# Exploring a minibinder for a DUF309 protein, swap by swap

The starting design is an 87-residue minibinder that lays its fourth helix against a DUF309 domain-containing protein from Pseudomonadota.

Target sequence: MHYLWQWDELAQHWNNNEFQEVHDWLNERWSKVVKASPAGDKDPDARFIQGLAFAALALYFTQDGNQEGACLLLDDALMVLPQYAPSHMGIMVEPILETLHTLRPAISLLGPDDECPFQPFVYNKLMFDRGQYQHG

Starting binder: MSEYEEYRDVVLRLAEVVLREAYENGSSMREVFEVAEAPLREIFRALRDDDDDDDDDDDDDDDISDDTIRFYLFTFYYQLYRKRKRR

Modelled complex:
Amino acid sequence: MHYLWQWDELAQHWNNNEFQEVHDWLNERWSKVVKASPAGDKDPDARFIQGLAFAALALYFTQDGNQEGACLLLDDALMVLPQYAPSHMGIMVEPILETLHTLRPAISLLGPDDECPFQPFVYNKLMFDRGQYQHG
Amino acid sequence: MSEYEEYRDVVLRLAEVVLREAYENGSSMREVFEVAEAPLREIFRALRDDDDDDDDDDDDDDDISDDTIRFYLFTFYYQLYRKRKRR
């Protein structure tokens, strides 16, 4: 309760495909969690935020046409985020995993001469546990 | 105000210099990470050992996690990448 995060800004950026802003926001929150936690970077919330940030950068690199960066970050995000399913910190993990699992093989099919895969690509929206998002 | 935060800042600045030089030499993202990942991990390990904490903390989790190392590397690469695109 005392550590309920105000996810509204994050969700706004994520749901509008503004993944640079998502990453920057998550990086700042990560630093605050690590500084405040006796477990440091081993804090489960910090590790979850790292996973989200990996996903955000992967989506950014996908939109910007950096296939190598997108693949590397997708692999890291898929290594971290599944352990937090079905949800963590009020964020539903499965919709994120669905996007990443759909994207990972699609990016691997791009050739070196392929154009930037940035299209009006519809990623799953950031979704929250019922009730937590609207507690007031 | 922990010494960990000061050490982290120094390590991050050193990693930025190494990554910048590798990136400016035209290395791929994979090559940049291979050059930087192991030295960065050794630096974090050395900073941990220099603490000289002799208590019986038997948990090997004292080392900075591989995820955190990769998190720093991706963040620095992302910052260099976006700057190059603005030229």
């Amino acid at each position: 309760m005392h550590y309920l995060w105000q996810w509204d800004e994050l969700a706004q950026h994520w749901n509008n495909n503004e993944f640079q802003e998502v990453h920057d926001w998550l990086n700042e929150r990560w630093s605050k969690v690590v500084k405040a936690s006796p477990a440091g970077d081993k804090d489960p919330d910090a590790r979850f935020i790292q996973g989200l940030a990996f996903a955000a950068l992967a989506l950014y690199f996908t939109q910007d046409g950096n296939q190598e960066g997108a693949c590397l970050l997708l692999d890291d995000a898929l290594m971290v985020l599944p352990q937090y399913a079905p949800s963590h910190m009020g964020i539903m993990v499965e919709p994120i995993l669905e996007t990443l699992h759909t994207l990972r093989p699609a990016i691997s099919l791009l050739g070196p001469d392929d154009e930037c895969p940035f299209q009006p690509f519809v990623y799953n929206k950031l979704m929250f546990d019922r009730g937590q998002y609207q507690h007031g | 105000m922990s010494e960990y935060e000061e050490y982290r800042d120094v390590v991050l600045r050193l990693a930025e210099v190494v990554l910048r030089e590798a990136y400016e030499n035209g290395s791929s993202m994979r090559e940049v990470f291979e050059v930087a990942e192991a030295p960065l991990r050794e630096i974090f390990r050395a900073l941990r050992d220099d603490d000289d904490d002799d208590d019986d903390d038997d948990d090997d989790d004292d080392d900075i996690s591989d995820d955190t190392i990769r998190f720093y590397l991706f963040t620095f690469y992302y910052q260099l990448y976006r700057k190059r695109k603005r030229r």

Along that helix, binder Phe71, Phe74, Tyr78 and Tyr81 meet a stretch of target surface that includes Trp30, Phe54, Leu57 and Tyr60. Binder Arg70 and Arg82 form salt bridges with target Asp76 and Asp24, respectively. From the binder's second helix, Met29 reaches target Glu68, Gly69 and Leu72.

All structures and effects here come from computational prediction, not measurement. Each variant is compared with the parent sequence, meaning the best design so far.

## Asparagine in place of Ser28

What is the verdict on asparagine at this binder loop position?

Result: Neutral, by prediction. Serine grazes target Glu68, and the longer asparagine rests against it, but binder Met29 loses its backbone hydrogen bond to that glutamate. The changes may cancel, and the parent sequence stays.

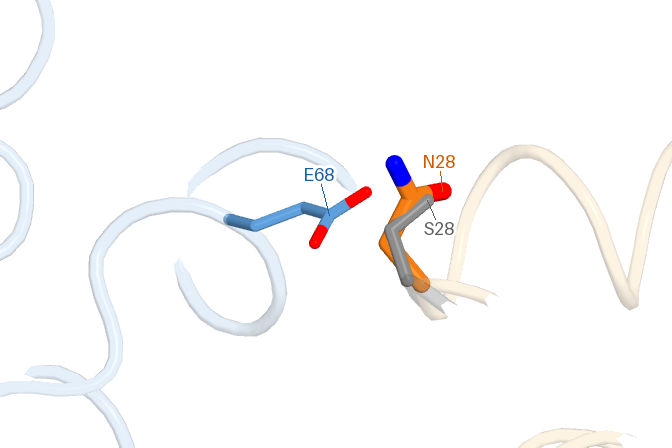
Asparagine in place of Ser28 beside target Glu68, with the old side chain gray, the new one orange and the target blue. Only one of the repeated predictions is pictured each time, with dashes for its possible hydrogen bonds; the text goes by what most predictions agree on, which may be fewer bonds.

## Proline in place of Ile64, arginine in place of Phe74

Should this pair be avoided?

Result: Not necessarily; it is predicted to be neutral. Binder position 64 only skims the target either way. Arg74 gains a salt bridge with target Asp76 but gives up target Leu72, which binder Phe33 now contacts. Neither swap is adopted here.

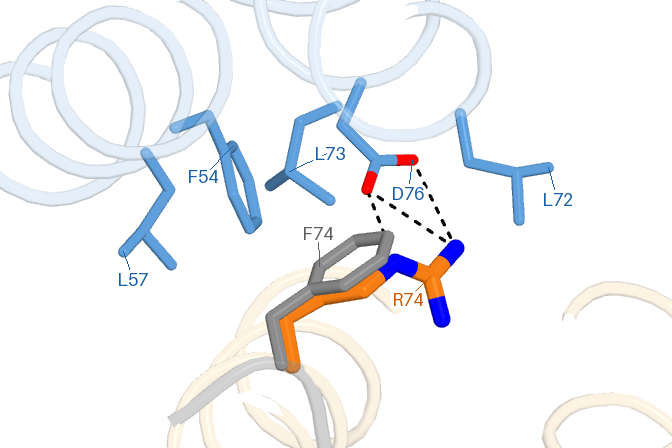
Arginine in place of Phe74, with target Phe54, Leu72, Leu73 and Asp76.

## Tyrosine in place of Phe71

Would the tyrosine variant be a stronger or weaker candidate?

Result: Neither; it is modelled as equivalent. The ring keeps its seat against target Trp30, Gln50, Ala53 and Phe54, while packing against target Asn27 becomes a hydrogen bond. The parent sequence is unchanged.

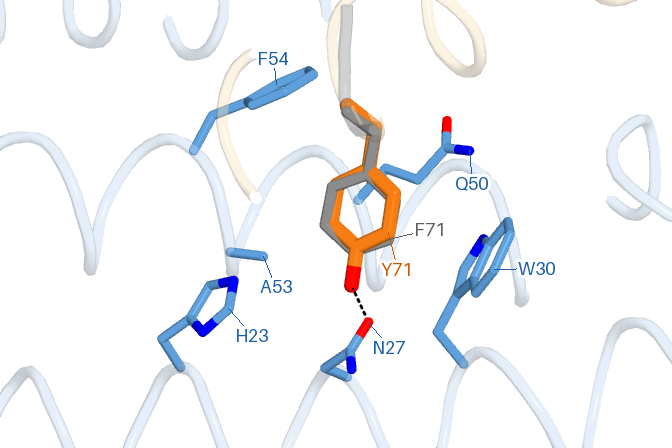
Tyrosine in place of Phe71, with target Asn27, Trp30, Gln50 and Phe54.

## Tryptophan in place of Tyr78, leucine in place of Tyr81

If you tried both swaps, what would you anticipate?

Result: A large decline in predicted binding. The binder's tyrosines flank target Tyr60 and hydrogen-bond to target Gln20 and Asp64. The variant cannot be placed reliably, so its contacts are unknown, and neither swap can be singled out.

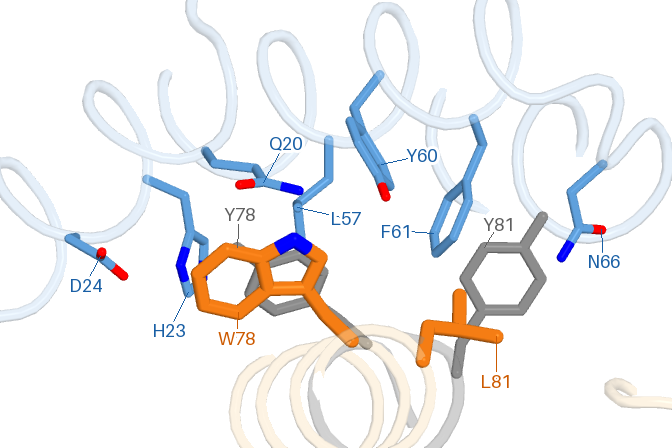
Tryptophan in place of Tyr78 and leucine in place of Tyr81, with target Gln20, His23, Tyr60 and Phe61.

## Arginine in place of Met29

Could this arginine weaken the interaction?

Result: Yes, predicted binding falls sharply. Methionine lies against target Glu68, Gly69 and Leu72, whereas the variant finds no convincing binding arrangement. Despite the nearby glutamate, this spot probably needs a nonpolar side chain.

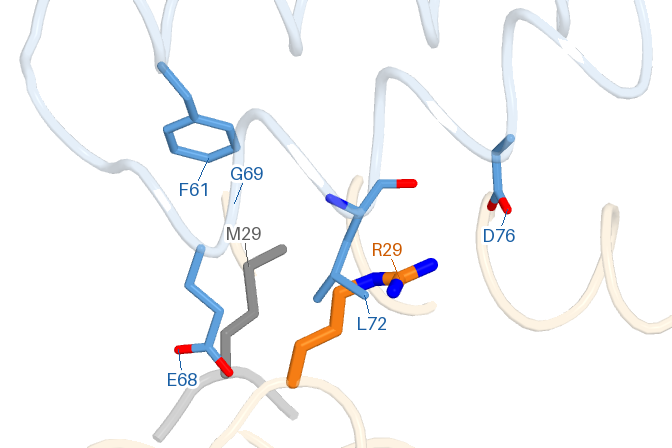
Arginine in place of Met29, overlaid on the earlier pose beside target Glu68, Gly69 and Leu72.

## Phenylalanine in place of Tyr81

If this were the only difference from the parent sequence, would binding stay the same?

Result: No, it is expected to decrease. Removing the hydroxyl removes a hydrogen bond to target Asp64, and the ring loses most of its packing around target Tyr60, Phe61 and Asn66. The hydroxyl may hold the ring in position.

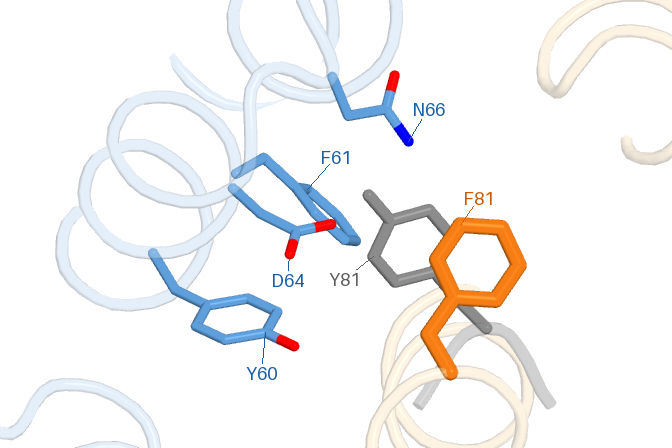
Phenylalanine in place of Tyr81, with target Tyr60, Phe61, Asp64 and Asn66.

## Methionine in place of Arg82

What is the verdict on methionine here?

Result: Detrimental, by prediction. Arginine's salt bridge with target Asp24 gives way to packing against target Gln20 and Tyr60. That contact apparently cannot replace the charge pair.

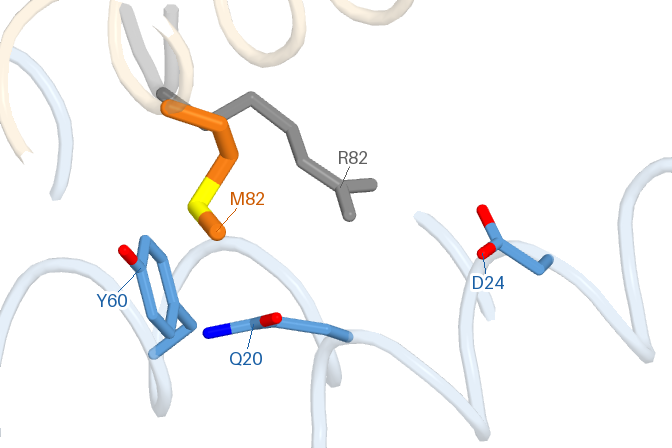
Methionine in place of Arg82, with target Gln20, Asp24 and Tyr60.

## Tyrosine in place of Phe71, arginine in place of Phe74

Should this combination be avoided?

Result: No, it boosts predicted binding, and both swaps enter the parent sequence. Tyr71 hydrogen-bonds to target Asn27 and Arg74 pairs with target Asp76, while both preserve most of the old packing. Binder Phe33 also gains contact with target Leu72, and binder Arg70 with target Phe54.

Tyr71 is neutral alone, as is Arg74 alongside Pro64, so the benefit may depend on having both polar contacts together.

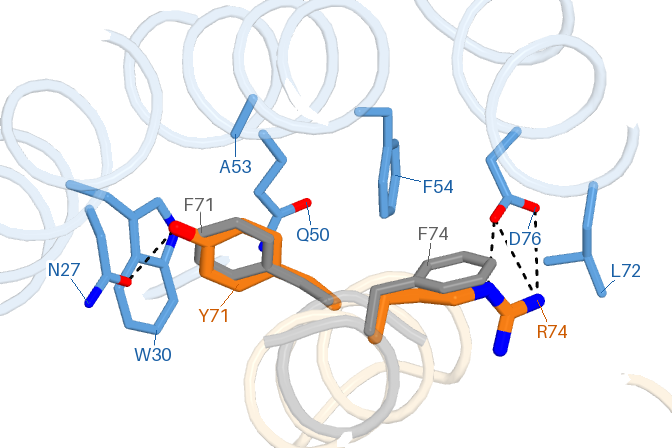
Tyrosine in place of Phe71 and arginine in place of Phe74, with target Asn27, Trp30, Phe54 and Asp76.

## Leucine in place of Phe33

Would leucine in the binder's second helix make a stronger or weaker candidate?

Result: Stronger, the prediction suggests, and Leu33 joins the parent sequence. Leucine makes less contact with target Leu72 than phenylalanine does, so direct packing does not explain the gain. Binder Arg74 now nestles against target Asp76, perhaps because the smaller residue lets it settle.

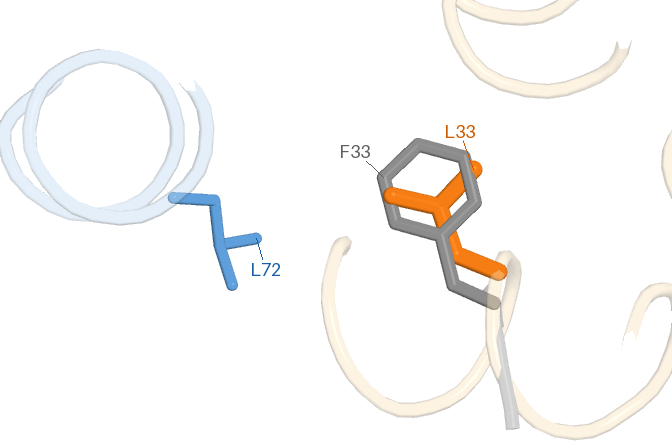
Leucine in place of Phe33, with target Leu72.

## Proline in place of Ile64, phenylalanine in place of Tyr78

What would you anticipate from trying these together?

Result: A decline in computed binding. Phe78 keeps the same target partners, Gln20, His23, Leu57 and Tyr60, and position 64 still just brushes target Asp41. Binder Arg74 loses its packing against target Asp76, but the contacts do not reveal which swap is responsible.

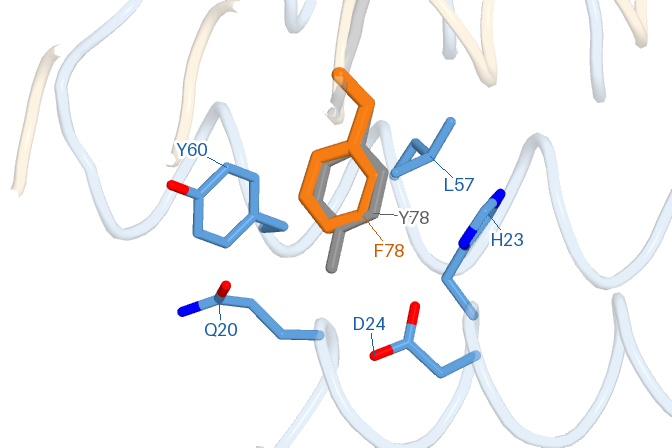
Phenylalanine in place of Tyr78, with target Gln20, His23, Leu57 and Tyr60.

## Leucine in place of Arg82

Could this leucine weaken the interaction?

Result: Yes, the predicted loss is large. Leucine leans on target Tyr60 but cannot form the salt bridge to target Asp24, and binder Tyr81 loses a hydrogen bond to target Asn66. As with methionine, the missing positive charge is the likely cause.

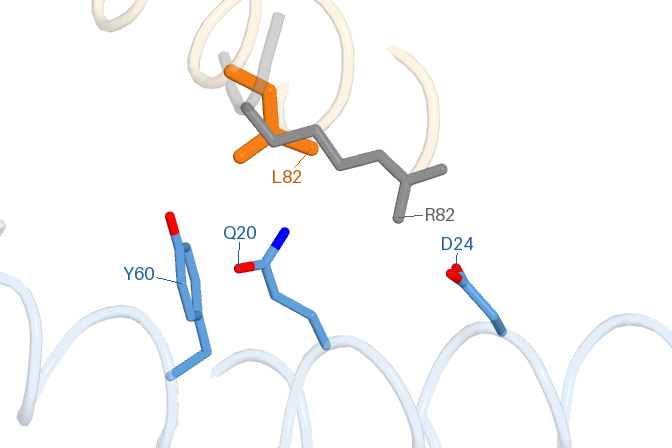
Leucine in place of Arg82, with target Gln20, Asp24 and Tyr60.

## Leucine in place of Asp67

With only this swap, would binding remain the same?

Result: No, it is predicted to decrease. In the parent sequence, aspartate hardly reaches target Gln50, while leucine contacts target Arg47, Gln50, Phe54 and Val80. However, binder Arg74 loses packing against target Asp76, and binder Tyr81 its bond to target Asn66. Extra local contact may come at the expense of fit elsewhere.

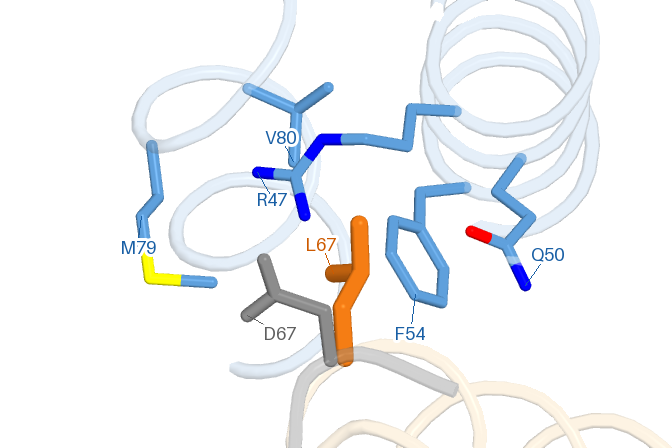
Leucine in place of Asp67, with target Arg47, Gln50, Phe54 and Val80.

## Leucine in place of both Glu5 and Arg82

What is the verdict on the two leucines?

Result: Strongly detrimental to predicted binding. Binder position 5 has no consistent target contact before or after, and Leu82 again forfeits the salt bridge to target Asp24. Since Leu82 alone causes a large drop, it is probably enough to explain this one.

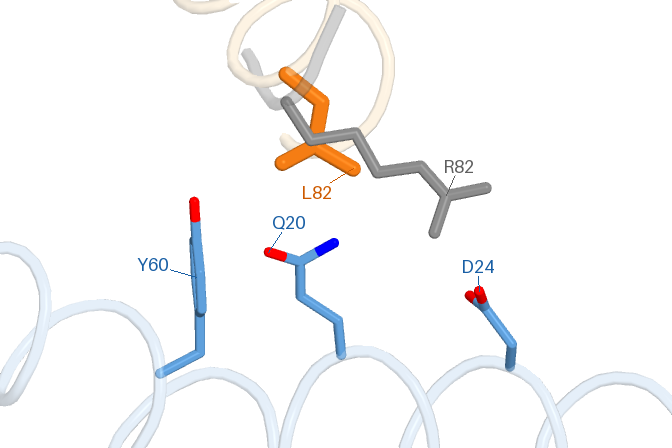
Leucine in place of Arg82, beside target Gln20, Asp24 and Tyr60.

## Leucine in place of Glu5, isoleucine in place of Thr75

Should these swaps be avoided?

Result: Yes, modelled binding drops steeply. Threonine hydrogen-bonds to target His23, whereas isoleucine has no hydroxyl and only grazes it. Binder Arg70 also loses its salt bridge to target Asp76. Leu5 stays off the interface, making Ile75 the likelier cause, though it is not tested alone.

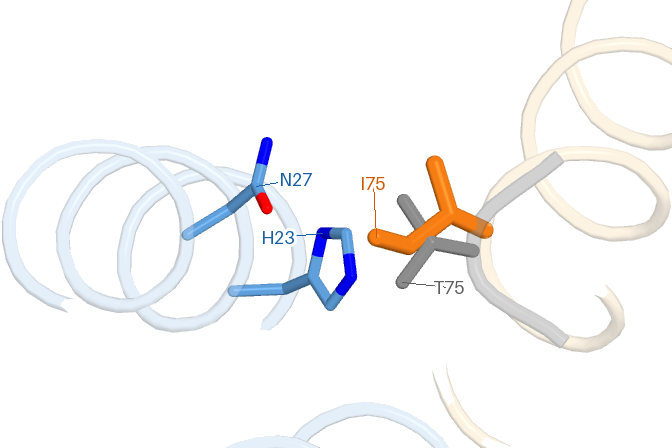
Isoleucine in place of Thr75, with target His23 and Asn27.

## Leucine in place of Glu5, phenylalanine in place of Tyr72

Would this variant be a stronger or weaker candidate?

Result: Weaker, according to the prediction. Neither original residue consistently touches the target in the parent sequence. Phe72 gains contact with target Trp30, but losses elsewhere include the backbone hydrogen bond from binder Met29 to target Glu68. Each swap's share is unclear.

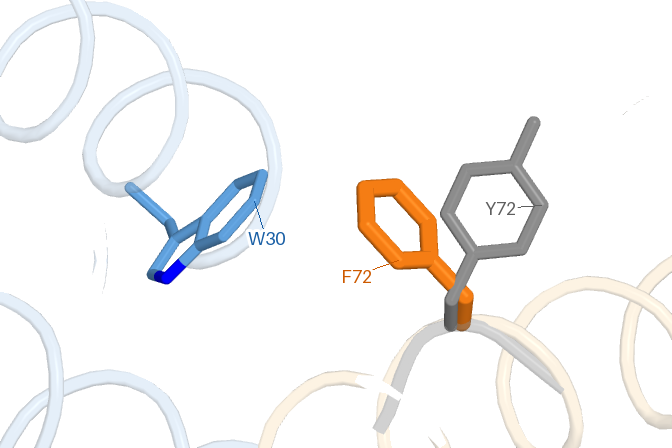
Phenylalanine in place of Tyr72, with target Trp30.

## Aspartate in place of Ser28, lysine in place of Tyr78

If you introduced both charges, what would you anticipate?

Result: A large decline in expected binding. Asp28 puts a negative charge beside target Glu68. Lys78 forms a salt bridge with target Asp24, while binder Arg82 loses its own. Repulsion, competition for that aspartate and the missing ring could all contribute.

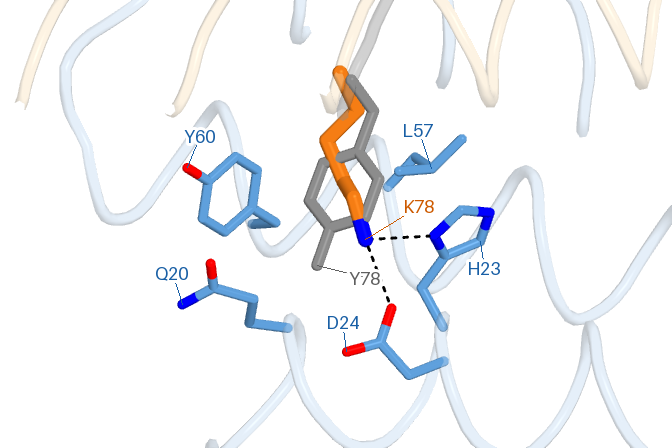
Lysine in place of Tyr78, with target His23, Asp24, Leu57 and Tyr60.

## Arginine in place of Tyr78, alanine in place of Tyr81

Could this pair weaken the interaction?

Result: Yes, severely so in the prediction. No dependable pose emerges without the two tyrosines, which normally cover target His23, Leu57, Tyr60 and Phe61. This echoes the earlier double replacement and suggests that together they anchor this end of the helix.

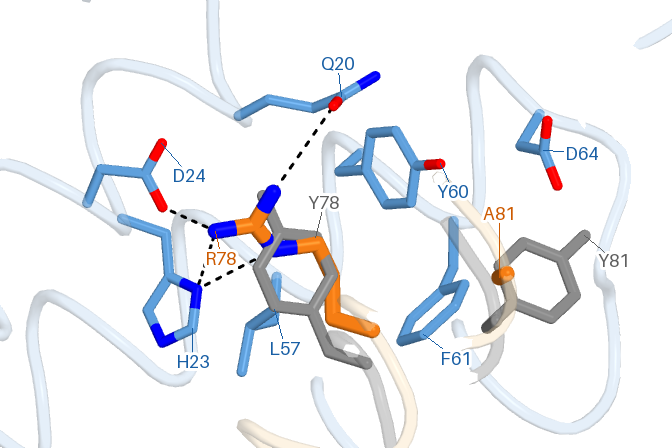
Arginine in place of Tyr78 and alanine in place of Tyr81, with target His23, Leu57, Tyr60 and Asp64.

## Asparagine in place of Arg74, histidine in place of Arg84

If only these two residues changed, would binding stay the same?

Result: No, computed binding decreases. Asn74 still touches target Phe54 and Leu73, but offers target Asp76 a hydrogen bond instead of a salt bridge. Binder position 84 makes no lasting contact either way, so the lost charge pair is the more plausible explanation.

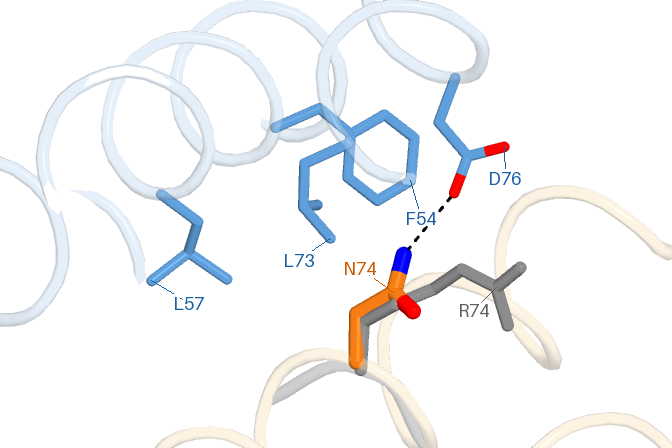
Asparagine in place of Arg74, with target Phe54, Leu73 and Asp76.

## Glutamate in place of Tyr71, valine in place of Arg84

What is the verdict on this pairing?

Result: Highly detrimental, by prediction. The binder adopts a different pose, in which neither new residue holds a target contact. Glutamate is probably a poor substitute for a ring beside target Trp30, Ala53 and Phe54, although a role for Val84 cannot be excluded.

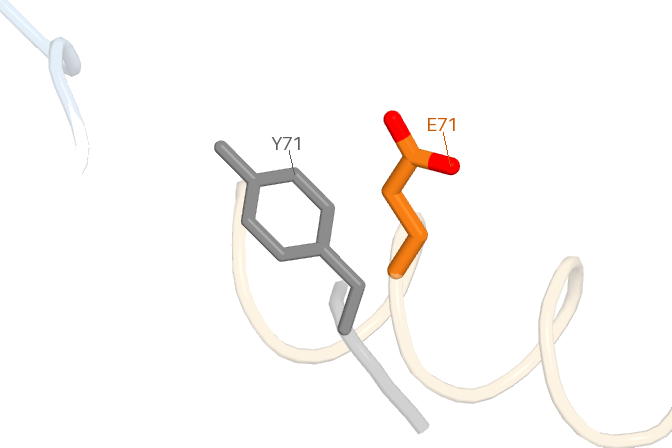
Glutamate in place of Tyr71, with the old binder overlaid on the new pose and no target residue near enough to draw.

## The best design and what the target wants

The best design carries leucine in place of Phe33, tyrosine in place of Phe71 and arginine in place of Phe74. Its predicted binding is far better than the starting design's, and its interface is modelled with confidence.

Final binder: MSEYEEYRDVVLRLAEVVLREAYENGSSMREVLEVAEAPLREIFRALRDDDDDDDDDDDDDDDISDDTIRYYLRTFYYQLYRKRKRR

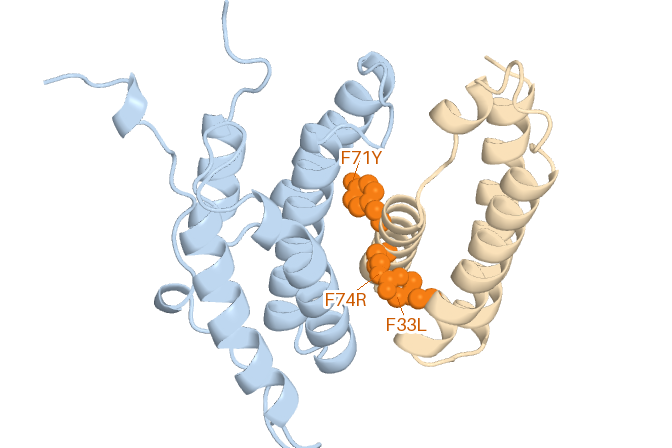
The final complex, with the target pale blue, the binder pale orange and the changed side chains as orange spheres.

The predictions favor a fourth helix that combines aromatic packing with well-placed polar groups. Tyrosines suit binder positions 71, 78 and 81, with Tyr71 hydrogen-bonding to target Asn27 and Tyr81 to target Asp64 and Asn66. Binder arginines at 70 and 74 pair with target Asp76, and another at 82 pairs with target Asp24. A small hydrogen-bonding threonine appears to suit position 75, opposite target His23. On the binder's second helix, the preference is for nonpolar residues: methionine at 29 and leucine over phenylalanine at 33.

The same predictions argue against replacing both binder Tyr78 and Tyr81, removing the hydroxyl at 81, making 82 hydrophobic or putting arginine at 29. Acidic residues at 28 and 71 also look risky, though both appear only in paired swaps. Added hydrophobic contact, as at 67, is not enough by itself: the favored designs keep the salt bridges and hydrogen bonds around their packing intact.